A tryptophan on a target loop, next to a phenylalanine, gives this site an aromatic patch beside a helical surface of hydrophobic and acidic side chains. The target is a DUF1905 domain-containing protein from Bacteroidota, possibly just one domain of it, and the binder is a 64-residue minibinder with two helices. All structures and binding effects here are computed, and none has been tested by experiment.

Target: MDIPLVDRECLLEKTPGKGGWTYTVIPEVPQDKHTPFGWVKVRGSIDGVEFKKHHLMPMGTGQLGLSVRAEIRKKIKKQAGDYAHVILYLDNEPLDVPEELLLCLQSEPDALQFFNSLHENEQHNYVKWIYSAKTDETKVDRIAKALDRLTQKLKCNDKG

Starting binder: MSEEEREEERARRQRRRRRRLARIVEKLIRQVERRLEETEDEEEGFYLSMVLYTLKNMLKALNN

The binder's first helix lies along the target's C104, E108, A144 and D148, while its second runs past the target's W21, F37, W39 and E100. Mutations always refer to the binder. Each variant is made from the incumbent, the best design so far, and compared with it.

## Variant 1: M58E

The binder's M58, in the second helix, rests against the target's F37, E100 and V140. With glutamate there, predicted affinity is far lower, and the starting design remains the incumbent. The model finds no reliable binding pose. A likely reason is that a carboxylate is costly to bury among nonpolar groups, especially beside the target's acidic E100.

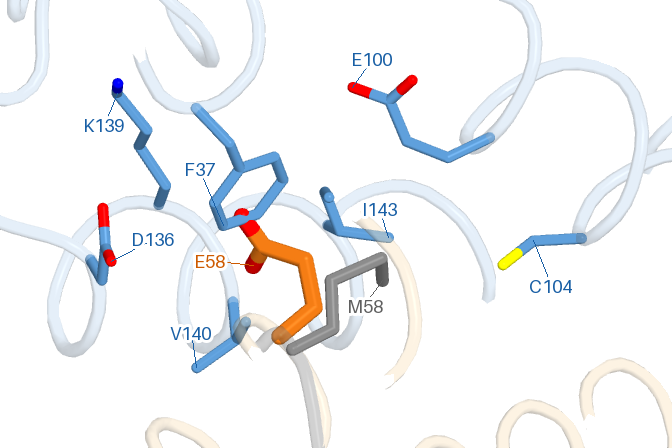
M58E, laid onto the earlier design's pose near the target's F37, E100 and V140, with the old side chain gray, the new one orange and target residues blue. Only one of the repeated predictions is pictured each time, with dashes for its possible hydrogen bonds; the text counts only contacts that most of the models share.

## Variant 2: R17Q/E43D/Y47F

Binder R17 lies along the target's A144 and K145 and forms a salt bridge with D148. Binder E43 pairs with target R69, and binder Y47 hydrogen-bonds to target E99.

The variant ranks level with the incumbent and is set aside. Q17 hydrogen-bonds to D148, D43 only grazes R69, and F47 touches E99 without bonding to it. The original polar interactions seem dispensable, although opposing effects could be cancelling.

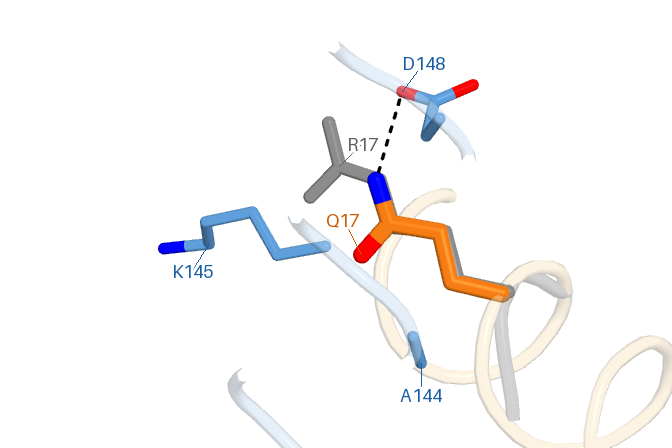
R17Q beside the target's A144, K145 and D148.

## Variant 3: R17Y/V51R/L62Y

Besides R17, the partner of target D148, this changes two hydrophobic residues in the binder's second helix: V51, against target L103, and L62, against target V140.

The predicted effect is strongly negative, and nothing is kept. No dependable pose emerges, so contacts cannot identify the cause. A long, charged arginine or a bulky tyrosine may fit poorly where a smaller aliphatic residue sat.

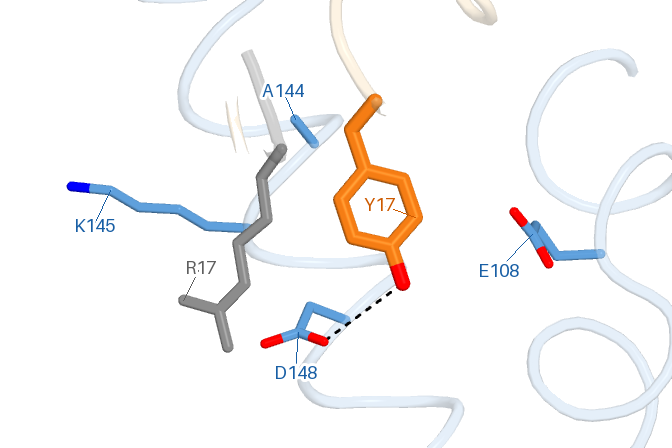
R17Y with the target's E108, A144, K145 and D148.

## Variant 4: R17L/R20E/I24R

All three mutations fall in the first helix, where R17 and R20 form salt bridges with the target's D148 and E108, and I24 lies against its S107 and E108.

This variant ranks far lower and is dropped. L17 merely touches D148, and E20 has no stable partner, though R24 picks up E108 and the backbone of S107. Binder L21 also loses target C104, and binder T54 its hydrogen bond to target W39. Removing two arginines and adding an acid on this acidic face plausibly costs more than R24 recovers.

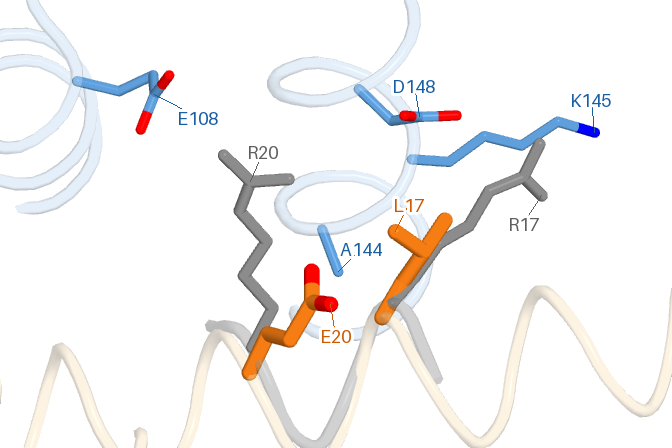
R17L and R20E near the target's E108, A144 and D148.

## Variant 5: F46K

The binder's F46 sits against the target's W21, M57 and S67. Replacing it with lysine leaves predicted affinity essentially unchanged, so the incumbent stays. K46 reaches the same residues and adds a hydrogen bond to S67. Its long aliphatic stem may stand in for the ring, which suggests that this position need not be aromatic.

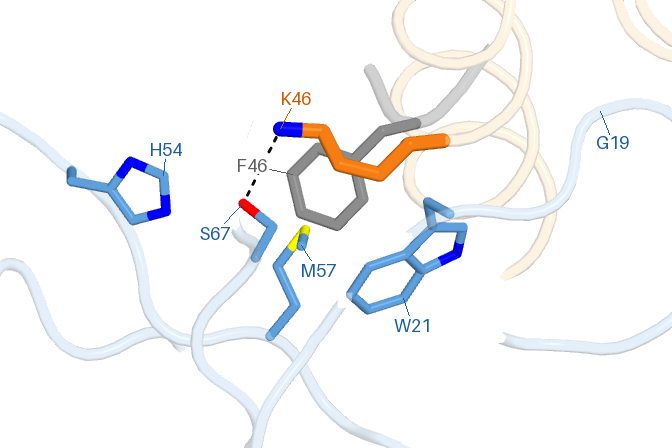
F46K among the target's W21, M57 and S67.

## Variant 6: N57R

In the second helix, N57 makes only glancing contact with the target's F37. Predicted affinity is higher with arginine, and this variant becomes the incumbent.

R57 lies against F37, hydrogen-bonds to its backbone and forms a salt bridge with target D136. Elsewhere, binder R13 gains a hydrogen bond to target Q152. Arginine's reach probably explains the gain, as it offers a stem for the aromatic neighbor and a positive tip for the acid.

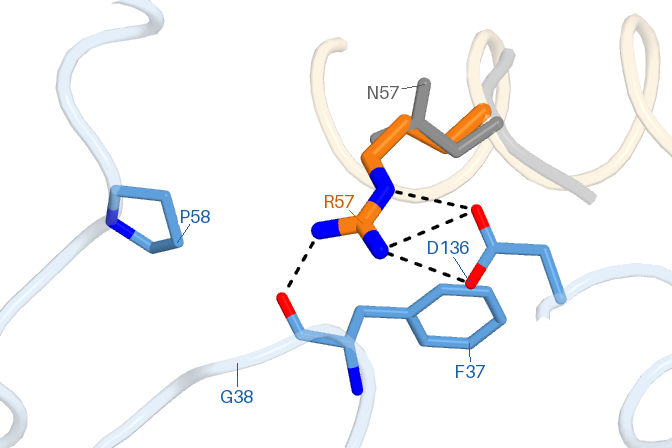
N57R with the target's F37 and D136.

## Variant 7: E42Q

Binder E42, early in the second helix, forms a salt bridge with the target's R73. The predicted effect of glutamine is neutral, and it is not adopted. Q42 instead touches target G19 and hydrogen-bonds to the backbone of G20. Either the new contacts compensate, or the salt bridge contributes little.

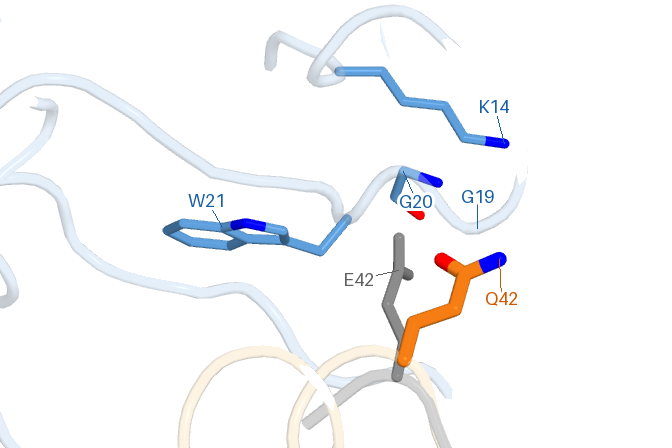
E42Q near the target's G19, G20 and W21, with the old binder laid onto the new pose.

## Variant 8: R17Q

This time R17 changes alone. It pairs with the target's D148 but also lies close to the like-charged K145. The variant ranks about the same, leaving the incumbent in place.

Q17 keeps contact with A144 and hydrogen-bonds to D148, while binder R13 and Q14 lose hydrogen bonds to the target. Relief from repulsion by K145 may offset the lost interactions.

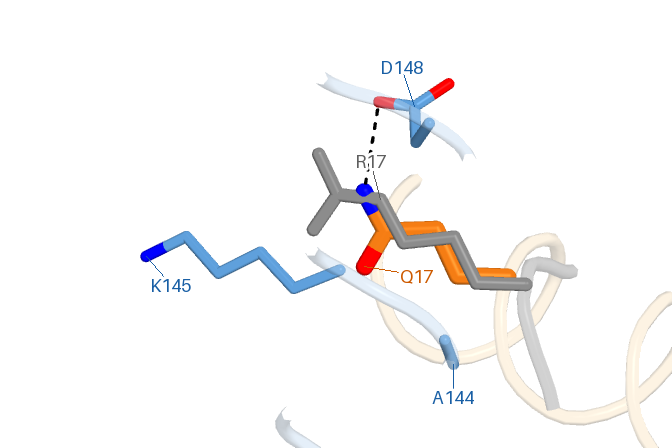
R17Q next to the target's A144, K145 and D148.

## Variant 9: L21I

The binder's L21 nestles among the target's V140, I143 and A144. Its isomer isoleucine gives lower predicted affinity, so leucine stays.

I21 no longer reaches I143, and binder R13 and Q14 lose polar contacts with the target's D148, Q152 and D141. Isoleucine branches closer to the backbone, which probably shortens its reach into this patch and unsettles the helix. Hydrophobicity alone does not appear to be enough.

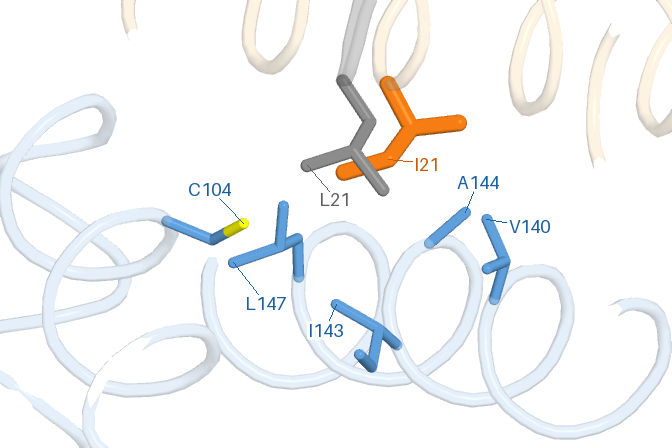
L21I among the target's V140, I143 and A144.

## Variant 10: Q14R/R17W/F46Q

Binder Q14 hydrogen-bonds to the backbone of target D141, and R17 spans the target's A144, K145 and D148. In the second helix, F46 contacts the target's W21 and S67.

The predicted effect is positive, and all three mutations pass into the new incumbent. R14 forms a salt bridge with D141. W17 spreads across the target's E108, A144, L147, D148 and T151 and hydrogen-bonds to D148. Q46 touches target M57 and hydrogen-bonds to S67, while binder L21 loses target V140. The broad indole surface and the new charge pair are both plausible contributors, but neither is tested alone.

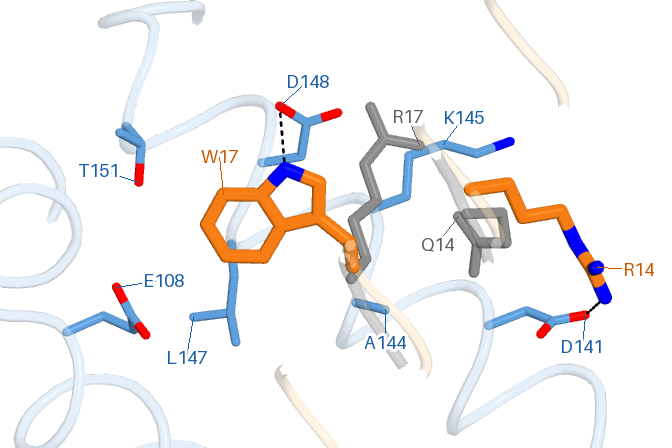
R17W and Q14R with the target's E108, D141, A144, L147, D148 and T151.

## Variant 11: V51L

In the incumbent, V51 only brushes the target's E99 and L103. Leucine makes no appreciable difference to predicted affinity, and valine is retained. L51 does settle against the target's E99, E100 and L103, so fuller contact does not by itself earn a higher rank.

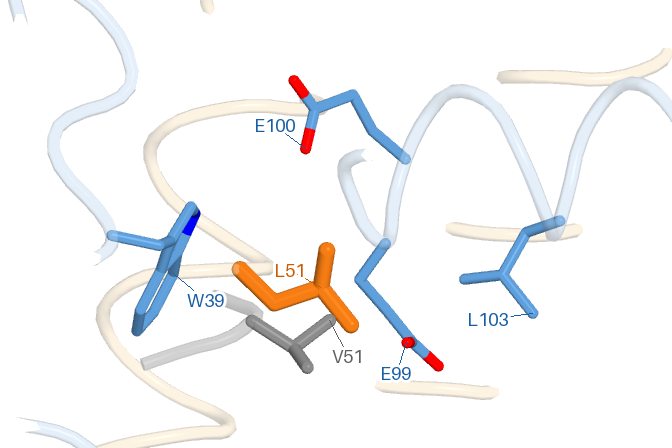
V51L beside the target's E99, E100 and L103.

## Variant 12: R20H/E42D/R57S

Each of these binder residues holds a salt bridge to the target: R20 with E108, E42 with R73, and R57 with D136. E42 also touches target W21, and R57 target F37.

The combination ranks lower and is discarded. H20 still hydrogen-bonds to E108, D42 has no lasting contact, and S57 touches only target P36. Given the earlier gain from N57R, losing that arginine is a reasonable suspect, though the other mutations may share the cost.

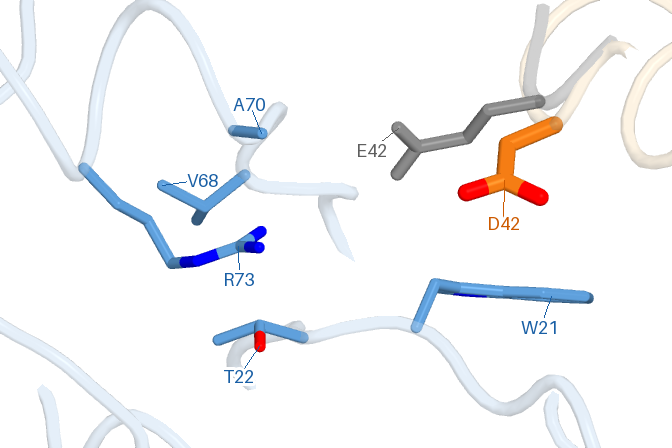
E42D near the target's W21 and R73.

## Variant 13: L28A/E42D/M58L

Binder L28 contacts target L103, and E42 contacts the target's W21 and R73. M58 occupies the space by the target's F37, E100 and V140.

Predicted affinity holds steady, and the incumbent is unchanged. A28 still touches L103, D42 shifts to target G19, and L58 gives up F37 while reaching the target's K139 and I143. Binder R35 also gains a salt bridge with target E99. Set beside M58E, this suggests that position 58 needs a nonpolar side chain more than methionine in particular.

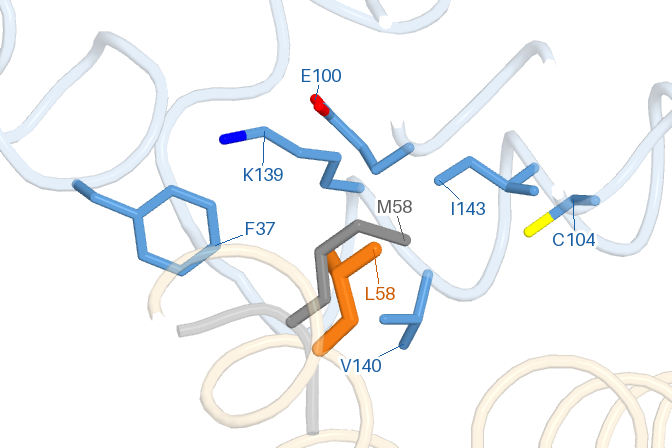
M58L among the target's F37, E100, K139, V140 and I143.

## Variant 14: N64Q

The binder's terminal residue, N64, has only marginal contact with the target's E137. With glutamine the design ranks much as before, and the mutation is not kept. Q64 is just as loosely engaged, so a slightly longer amide seems to offer nothing at this edge.

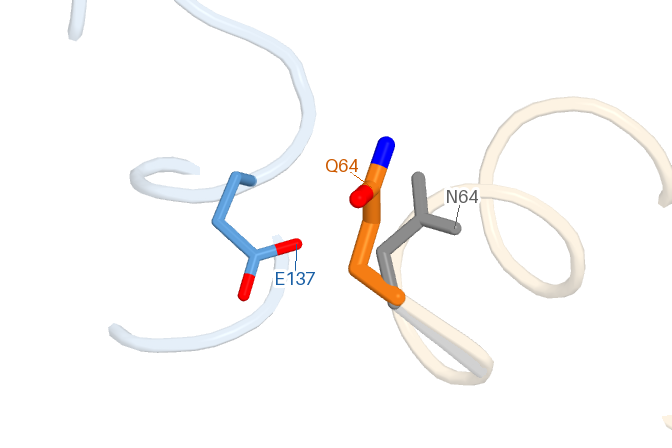
N64Q near the target's E137, with the old binder laid onto the new pose.

## Variant 15: R20E

This reverses the charge of binder R20, which forms a salt bridge with the target's E108. Predicted affinity is much lower, and arginine stays.

E20 finds no stable contact with the target. An attraction has probably become a repulsion, and this mutation alone could account for much of the drop in variant 4.

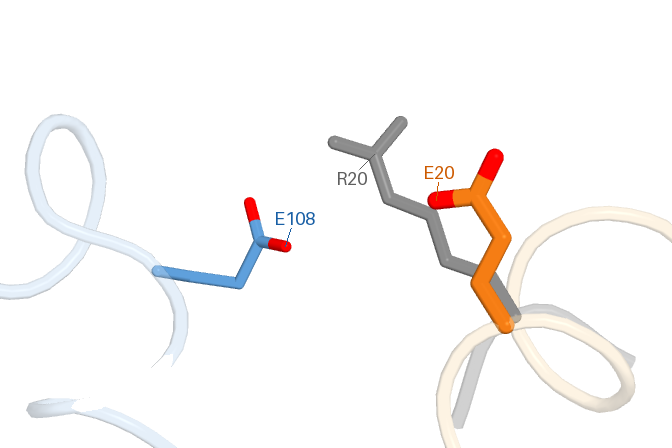
R20E and the target's E108.

## Variant 16: E43K

Another charge reversal changes binder E43, which rests against the target's R69. The predicted effect is negligible, and the incumbent stands. K43 makes no persistent contact. At this end of the helix, lysine can presumably turn toward solvent at little cost, so the price of reversing a charge depends on where it sits.

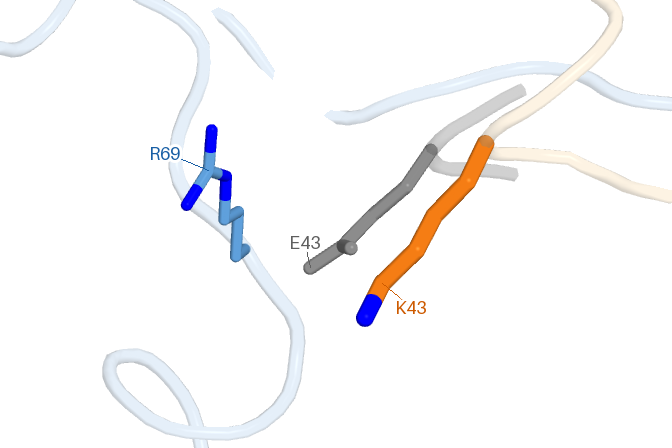
E43K and the target's R69.

## Variant 17: Y47H/V51L/T54I

These mutations follow one face of the second helix. Y47 hydrogen-bonds to target E99, and V51 skims the target's E99 and L103. T54 contacts the target's F37 and E100 and hydrogen-bonds to its W39.

The variant ranks higher and becomes the incumbent. H47 preserves the hydrogen bond to E99, L51 meets E99, E100 and L103, and I54 trades the hydrogen bond for nonpolar contact with W39 while keeping F37 and E100. Isoleucine may suit the aromatic patch better than threonine. Since V51L alone was neutral, the gain likely involves Y47H, T54I or the mutations acting together.

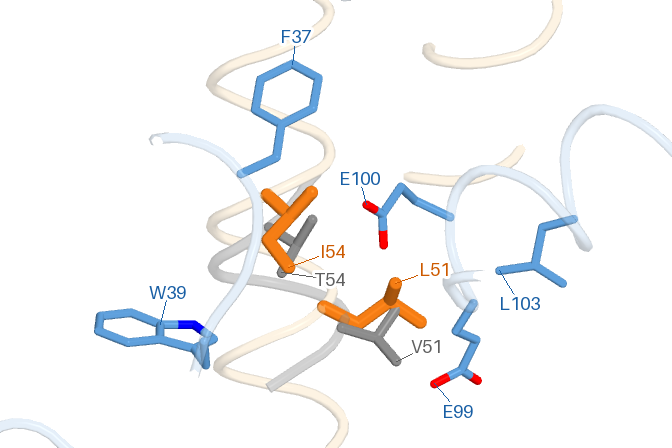
T54I and V51L with the target's F37, W39, E99, E100 and L103.

## The resulting design

The best design overall is variant 17, which carries Q14R/R17W/F46Q/Y47H/V51L/T54I/N57R. Its predicted affinity is far higher than that of the starting binder, and its interface is modeled with confidence.

Final binder: MSEEEREEERARRRRRWRRRLARIVEKLIRQVERRLEETEDEEEGQHLSMLLYILKRMLKALNN

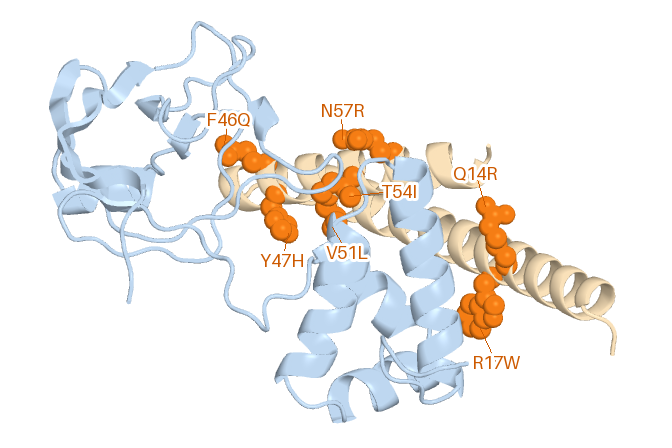
The whole final complex, with the target pale blue, the binder pale orange and the side chains that differ from the start shown as orange spheres.

## What this target wants

The predictions favor a hydrophobic center bordered by positive charges. At the center, binder position 21 prefers leucine to isoleucine against the target's C104, I143 and A144. Position 58 accepts methionine or, in the combination tried, leucine near the target's E100 and V140. Around them, the clearest support is for arginine at 20, facing target E108, and at 57, reaching target F37 and D136.

Other favored choices are supported only as groups. R14 and W17, introduced with Q46, cover the target's surface from D141 to T151. H47, L51 and I54 meet the target's E99, L103 and the aromatic pair F37 and W39. Binder positions 42, 43, 46 and 64 tolerate the single substitutions tried and appear less decisive.

Above all, the predictions argue against acidic side chains at binder positions 20 and 58, where the target already presents glutamates. They also disfavor early branching at 21 and the combination R17Y/V51R/L62Y, and they suggest caution about shortening the arginine at 57.